# What a nanobody meets on the N-terminal end of a 7-cyano-7-deazaguanine reductase

## The surface and the framework edge

The binder covers the N-terminal end of the target, NADPH-dependent 7-cyano-7-deazaguanine reductase: a lysine-bearing helix, a short hydrophobic strand and a proline-rich loop. The binder is a nanobody. Structures and outcomes alike are computed here, not measured, so real binding could turn out differently.

Target sequence: MKDKQKILEVFPNPQPDRDYTIIHTSPEFTSVCPKTGQPDFAIIDLEYIPDEVCVELKSYKFYLGSYRNDGIYFEAVTNNILNDLVAVLQPRYIKITANWNPRGGISSVVIVEHTK

Starting nanobody: QVQLVESGGGLVQPGGSLRLSCAASGFDYSIGLVAWFRQAPGKEREGVSWLSGKGDDVTYVDSVKDRFTISRHNANNTVYLQMNMLKPEDTAIYYCAALEKLRDGDVIEYKLYWGQGTQVTVSS

Folding the sequences together gives this model.
Amino acid sequence: MKDKQKILEVFPNPQPDRDYTIIHTSPEFTSVCPKTGQPDFAIIDLEYIPDEVCVELKSYKFYLGSYRNDGIYFEAVTNNILNDLVAVLQPRYIKITANWNPRGGISSVVIVEHTK
Amino acid sequence: QVQLVESGGGLVQPGGSLRLSCAASGFDYSIGLVAWFRQAPGKEREGVSWLSGKGDDVTYVDSVKDRFTISRHNANNTVYLQMNMLKPEDTAIYYCAALEKLRDGDVIEYKLYWGQGTQVTVSS
């Protein structure tokens, strides 16, 4: 997990004196179900209010891509993404919403958030 | 301790040029992110230009693109902002900022340090 965090790069918040919300939507996230070995698919929405730094978007793309072959539950991967982004960005506010494709006729949405 | 000192500000006529310098101590530019910000009278600070990533990427805001150039000289630990074709709207206090990556075991934090600023006034 800490190795994936090192993929994330940052740049300085260009408007540090006001709060504003950044939303990045990643529609092609994938990982592997640890029970079945089948791919899982999600739309990942990152919403945050930056403090000192913003996430560099190319590195964020590579960070999400690093989960492609990981066998991990929906709840764990969504929480890991939050924890890594909190550690790197220390944002004023962050929310990750993962909209998982159906498994066995059940659709799942996992929502995690953190306020500084 | 990290200290940043800006110099090179002053009064210049429209169309003129200035070169700002940011000298650093306690910070290694070769491994850090460096930025210039500005604050015009009655306005919030805004980013102007920065070196991001592993030091090869340069970003400029649209209002200064093709007029301003950021550079660094690792031998003297100094970052420069060459400002050409200056306009009255470029009038501001210019700040150097440096991003230090702090490592505490496996935890990574970023700390942004600020200089005290140097005044640039573009007026006839």

In the starting design, the framework held the loop. Phe37 lay against the target's Pro12, Asn13, Pro14 and Pro16, Glu44 and Arg45 formed salt bridges with the target's Arg18 and Asp17, and Gly47 shared a backbone hydrogen bond with Pro14. Leu33 (CDR1) and Trp50 (CDR2) covered the target's Phe11 and Pro12. CDR3 ran past Lys2, Val10, Glu52, Val53, Val88 and Gln90. This was the first working design.

## The far half of CDR3 and the outlying loops

The first mutant carried Ile108Leu, in CDR3. Predicted affinity was unchanged, and the working design stayed as it was. Ile108 had only grazed the target's Gln5, Lys6 and Ala87, while Leu108 settled against Gln5. Leu112 lost its backbone hydrogen bond to Glu52. The two side chains are alike in size and greasiness, which probably explains the small effect.

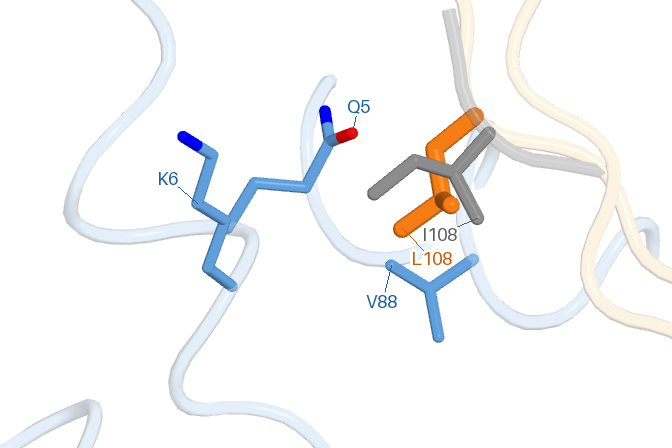
Close-up of Ile108Leu, with the old side chain gray, the new one orange and the target's Gln5, Lys6 and Val88 blue. Each close-up shows one of several predicted models, with close polar atoms joined by dashes; a bond that most other predictions lack is treated as absent in the text.

The next mutant combined Gly53Lys in CDR2 with Leu112Phe near the end of CDR3. The pair was predicted to be harmless, and was not carried forward. Residue 53 had no steady target contact before or after. Phe112 reached the target's Pro12 and Val53 as well as Glu52, but the backbone hydrogen bond to Glu52 disappeared, as did the one between Glu109 and the target's Gln90. Wider hydrophobic contact may have offset those losses.

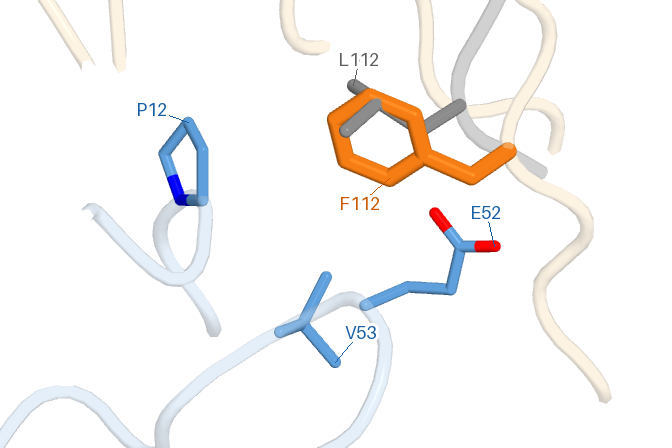
Close-up of Leu112Phe beside the target's Pro12, Glu52 and Val53.

Asp28Ile, in CDR1, was tested alone. It was expected to bind neither better nor worse, so the working design stood. Neither side chain met the target steadily, which fits the flat result. Elsewhere, Glu109 lost its hydrogen bond to Gln90, and Arg103 came near the target's Lys6, a like charge.

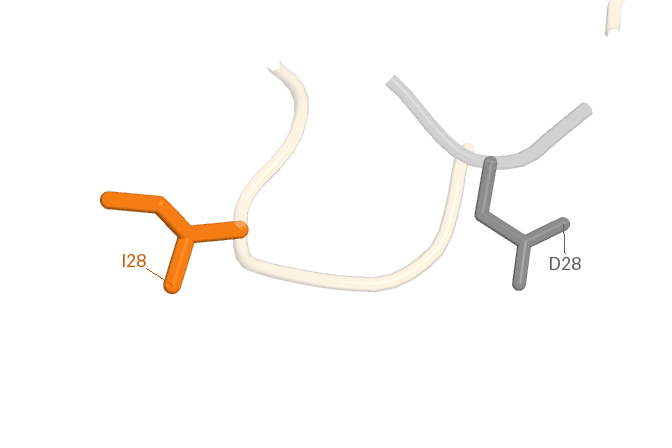
Close-up of Asp28Ile, the old binder laid onto the new pose, with no target residue close enough to be drawn.

Gly53Asn and Ile108Phe came together in the following mutant. Predicted affinity again did not move, and neither was kept. Asn53 found no steady partner. Phe108 exchanged the faint contacts of Ile108 for a firmer one with the target's Val88; a hydrophobic ring suits that neighbor, but the gain was apparently too small to matter.

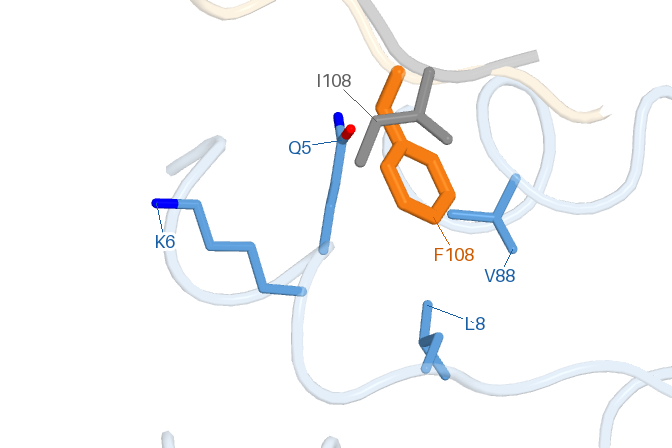
Close-up of Ile108Phe beside the target's Gln5, Lys6, Leu8 and Val88.

Another mutant paired Asp106Gly with Tyr110Phe, both in CDR3. It was predicted to be harmless, and the working design was retained. Asp106 had rested against the target's Lys2, and Gly106 had no steady contact. Phe110 kept Val88 but lost Val10. The hydrogen bonds from Glu109 to Gln90 and from the backbone of Leu112 to Glu52 also vanished. The contacts do not explain why so many losses carried no predicted cost.

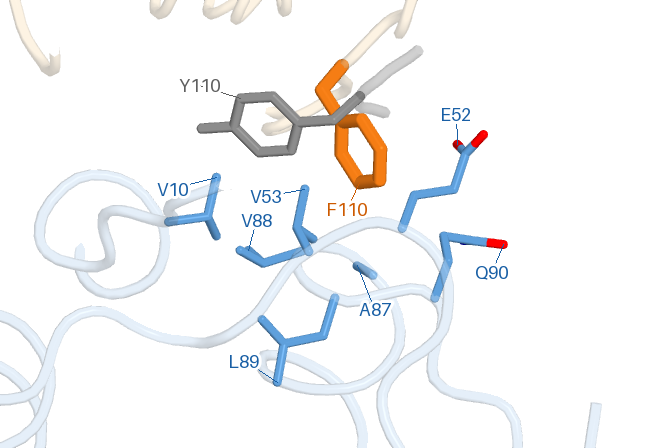
Close-up of Tyr110Phe beside the target's Val10, Glu52, Val53, Ala87, Val88, Leu89 and Gln90.

Three CDR3 substitutions followed in one mutant: Val107Gly, Ile108Val and Tyr110Phe. It was expected to be a stronger binder, and became the working design. Residue 107 went from no steady contact to a light touch on Lys2 and Gln5. Val108 lay against Gln5 and Lys6, with a backbone hydrogen bond to Gln5. Phe110 covered the target's Glu9, Val10 and Val88. Nearby, Leu99 reached Val10, and Lys101 gained a salt bridge with Glu9 and a side-chain hydrogen bond to the backbone of Lys6. The hydrogen bonds of Glu109 and Leu112 were lost. The new pairing of opposite charges probably helped, but the three substitutions cannot be credited separately.

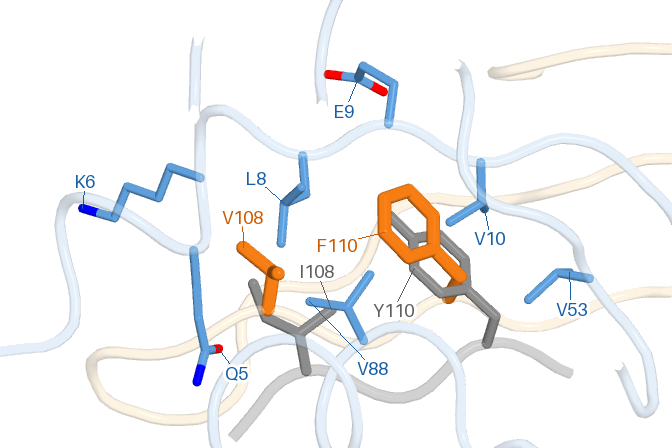
Close-up of Tyr110Phe and Ile108Val beside the target's Gln5, Lys6, Leu8, Glu9, Val10, Val53 and Val88.

On that background came Asp106Trp. It was predicted to diminish binding, and was dropped. Asp106 had sat against Lys2, whereas Trp106 had no steady target contact. Lys101 lost its hydrogen bond to the backbone of Lys6, and Leu112 moved from Pro12 to Glu52. Losing the acid is a weak explanation, since Gly106 had appeared earlier in a mutant with no predicted cost. The bulk of an unplaced tryptophan is a likelier cause.

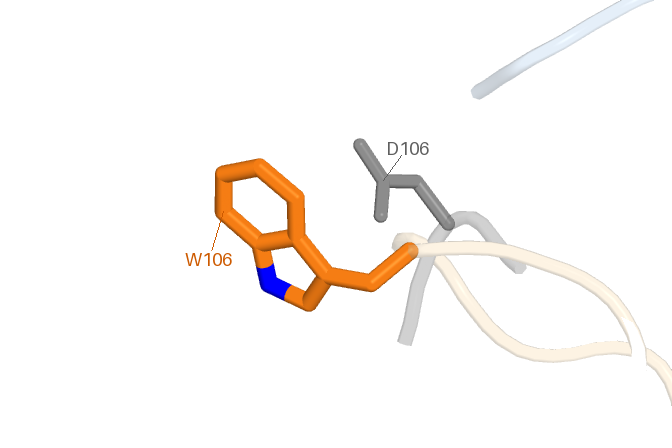
Close-up of Asp106Trp, the old binder laid onto the new pose, with no target residue close enough to be drawn.

## CDR1 over Phe11 and Pro12

The next mutant joined Ala35Trp, in CDR1, to Phe110Tyr. Predicted affinity was far lower, and the working design did not change. Ala35 had only brushed Pro12, while Trp35 covered both Phe11 and Pro12. In exchange, Leu33 lost both of those residues and Trp50 lost Pro14. Tyr110 kept Val10 and Val88 but not Glu9. The large ring at 35 probably crowded out its neighbors, though the share owed to Tyr110 is unknown.

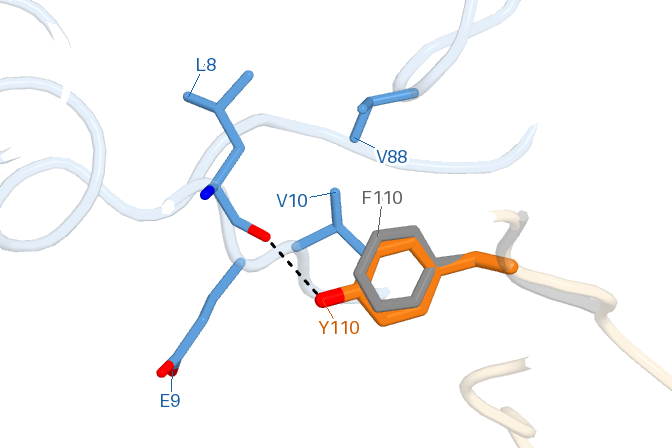
Close-up of Phe110Tyr beside the target's Leu8, Glu9, Val10 and Val88.

Leu33Tyr, also in CDR1, was made alone. This substitution was predicted to boost binding and was carried forward. Tyr33 met the same Phe11 and Pro12 as Leu33 had, and Ala35 now rested against Pro12 too. An aromatic ring generally suits phenylalanine and proline, a plausible reason for the gain.

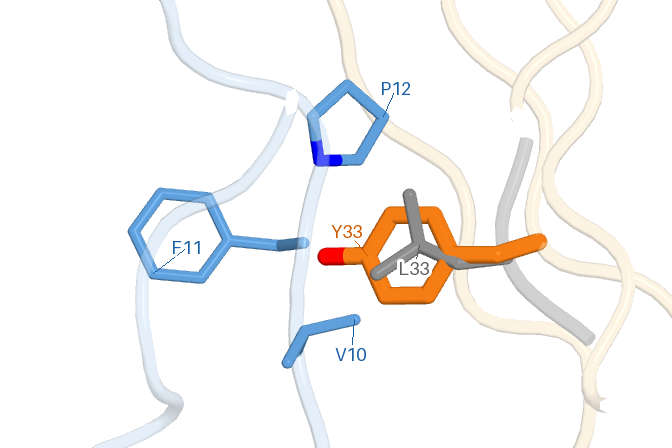
Close-up of Leu33Tyr beside the target's Val10, Phe11 and Pro12.

## CDR3 beside Lys6 and Glu9

Arg103Ile, in CDR3, was the only substitution in the next mutant. Predicted affinity was higher, and Ile103 joined the working design. Arg103 had placed a positive charge near the target's Lys6, and Ile103 lay against that lysine without the charge. Relief from repulsion probably outweighed the loss of Asp106's contact with Lys2.

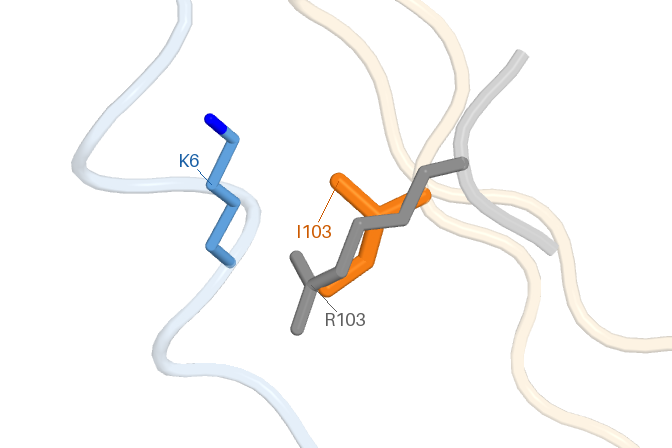
Close-up of Arg103Ile beside the target's Lys6.

Glu109Leu was then tried. It was predicted to be harmless and was not adopted. By this stage Glu109 had no steady target contact, and Leu109 merely grazed Gln90, which is consistent with the lack of change.

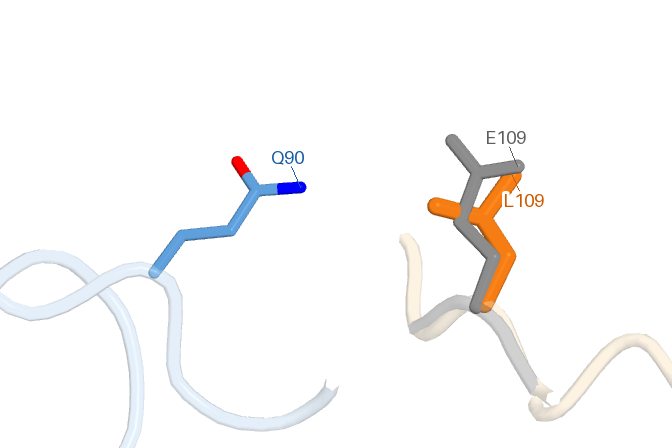
Close-up of Glu109Leu beside the target's Gln90.

A further mutant held Gly53Leu and Lys101Arg. It was expected to be a weaker binder, and the working design stayed in place. Leu53 had no steady contact. Arg101 kept the hydrogen bond to the backbone of Lys6 but lost the contact and salt bridge that Lys101 had made with Glu9. Ile103 also came away from Lys6, while Asp106 regained Lys2. The lost salt bridge is a reasonable suspect, although the two substitutions were not separated.

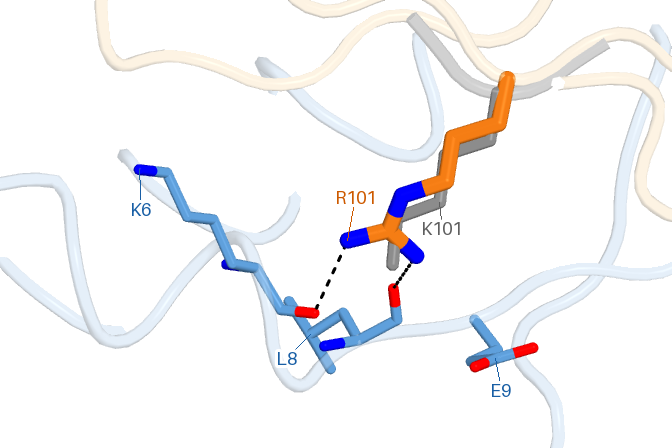
Close-up of Lys101Arg beside the target's Lys6, Leu8 and Glu9.

## Where CDR1 and the start of CDR3 meet

Ser30Glu, in CDR1, and Leu99Ile, in CDR3, were introduced together. The mutant was predicted to boost binding and became the working design. Residue 30 had no steady contact either way. Leu99 had touched the target's Val10, Phe11 and Val53; Ile99 kept the first two and exchanged Val53 for Pro12. Tyr33 moved from Pro12 toward Glu56, Trp50 gained Phe11, and the backbone of Gly105 hydrogen-bonded to Lys6, while Lys101 lost its hydrogen bond there. Ile99 still offered a hydrophobic side chain to a hydrophobic strand, but the contacts do not settle which substitution brought the gain.

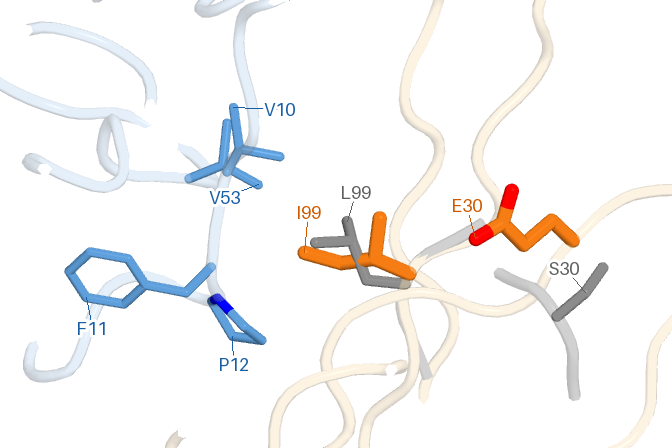
Close-up of Leu99Ile and Ser30Glu beside the target's Val10, Phe11, Pro12 and Val53.

The following mutant carried Tyr33Asn, Ala35Val and Val108Ser. It was expected to be a far weaker binder, and none was kept. Asn33 held Phe11 and gained a side-chain hydrogen bond to the backbone of Val10, but lost Glu56. Val35 stayed on Pro12. Ser108 kept Lys6 but lost Gln5, including the backbone hydrogen bond. Trp50 lost its contact with Pro12 and its hydrogen bond to that residue's backbone. Two more polar side chains at a largely hydrophobic surface probably hurt, though the blame cannot be divided.

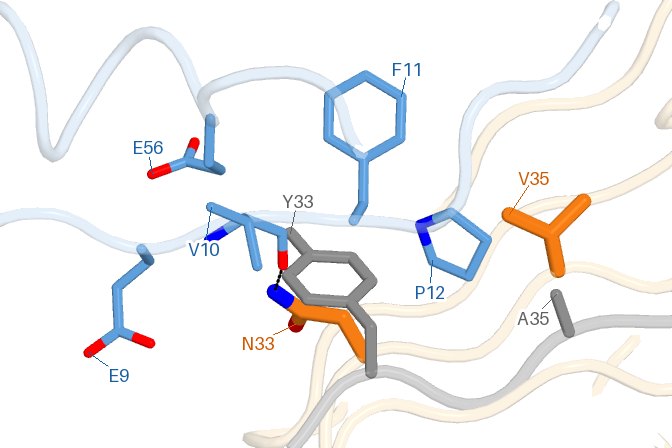
Close-up of Tyr33Asn and Ala35Val beside the target's Glu9, Val10, Phe11, Pro12 and Glu56.

## The tip of CDR3 and its supports

Ile103Gln and Asp106Glu were tested as a pair. Predicted affinity was unchanged, and the working design remained. Gln103 still lay against Lys6, and Glu106 lightly touched Lys2 and Lys6. The backbone of Asp104 gained a hydrogen bond to Lys6. Neither substitution added a positive charge beside these lysines, which may be why they were tolerated.

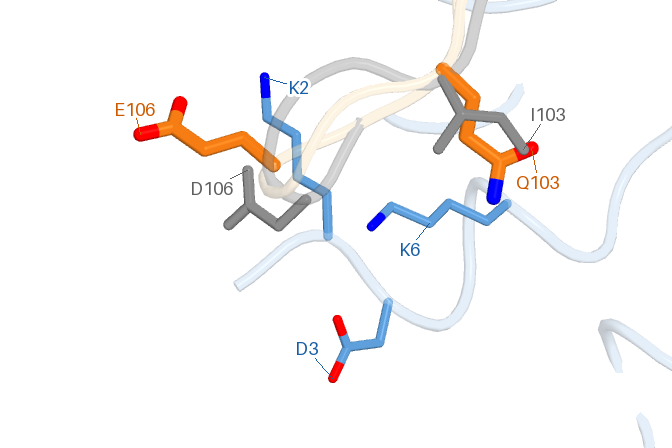
Close-up of Asp106Glu and Ile103Gln beside the target's Lys2, Asp3 and Lys6.

Next came Gly105Lys. It was predicted to be harmless, and was not taken up. The backbone hydrogen bond from Gly105 to Lys6 was lost, and Lys105 only brushed Lys2. Why this cost nothing is not clear from the contacts.

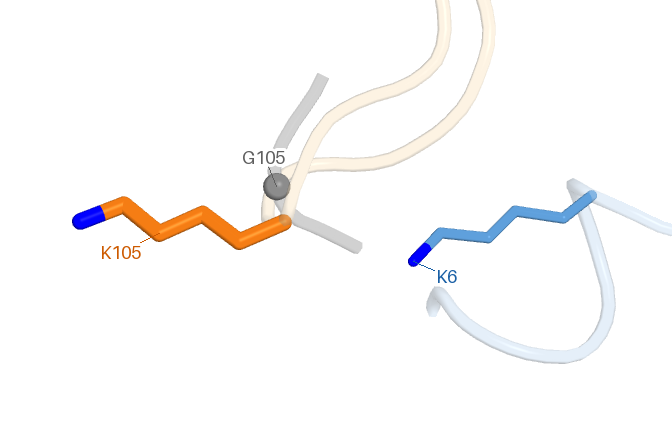
Close-up of Gly105Lys beside the target's Lys6.

The last mutant combined Tyr33Ile, Ile99Leu and Asp106Gly. It was predicted to be strongly harmful, so the working design stood. Ile33 touched Phe11 and Pro12 but not Glu56, and Leu99 kept only Val10. Gly106 replaced the side-chain contact with a backbone hydrogen bond to Lys2. Ala35 lost Pro12, and Trp50 lost its hydrogen bond to the backbone of Pro12. Losing the aromatic ring at 33 probably contributed, but the three were not separated.

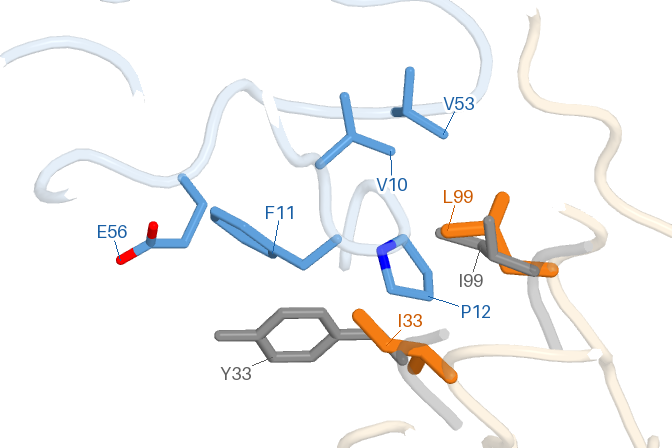
Close-up of Ile99Leu and Tyr33Ile beside the target's Val10, Phe11, Pro12, Val53 and Glu56.

The best design overall was therefore the mutant that introduced Glu30 and Ile99, which also carried Tyr33, Ile103, Gly107, Val108 and Phe110. It is expected to be a far stronger binder than the starting design.

Final nanobody: QVQLVESGGGLVQPGGSLRLSCAASGFDYEIGYVAWFRQAPGKEREGVSWLSGKGDDVTYVDSVKDRFTISRHNANNTVYLQMNMLKPEDTAIYYCAAIEKLIDGDGVEFKLYWGQGTQVTVSS

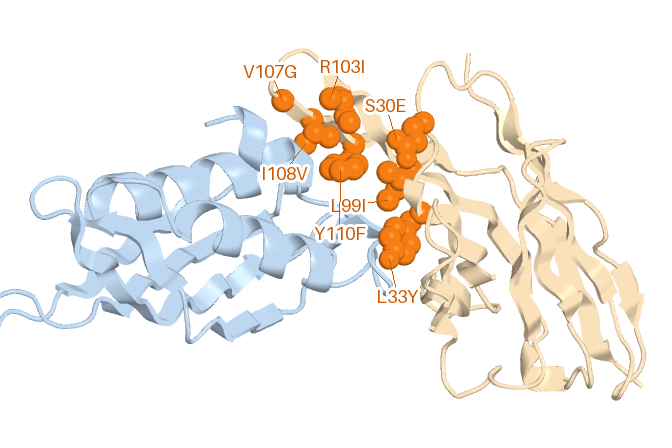
The whole final complex, target pale blue and binder pale orange, with the side chains that differ from the start as orange spheres.

## What this target wants from a binder

The predictions favor an aromatic side chain at 33 over the target's Phe11 and Pro12: tyrosine improved on leucine when tested alone, and both mutants that removed it fell sharply, though in company. Small alanine at 35 is the safer choice beside Trp50. A hydrophobic residue at 99 suits the strand, with isoleucine favored over leucine only tentatively.

Near Lys6, position 103 is better uncharged than positive. Lysine at 101 can pair with Glu9, and arginine looked like a poor substitute. At 106, small or acidic residues were tolerated in some settings, but tryptophan was not. Valine at 108 and phenylalanine at 110 belong to a favorable combination, without proof that either is needed alone. Positions 28, 53 and 109 offered little to gain. The framework contacts of Phe37, Glu44, Arg45 and Gly47 with the proline-rich loop were never varied, so keeping them is a sensible default, not a tested rule.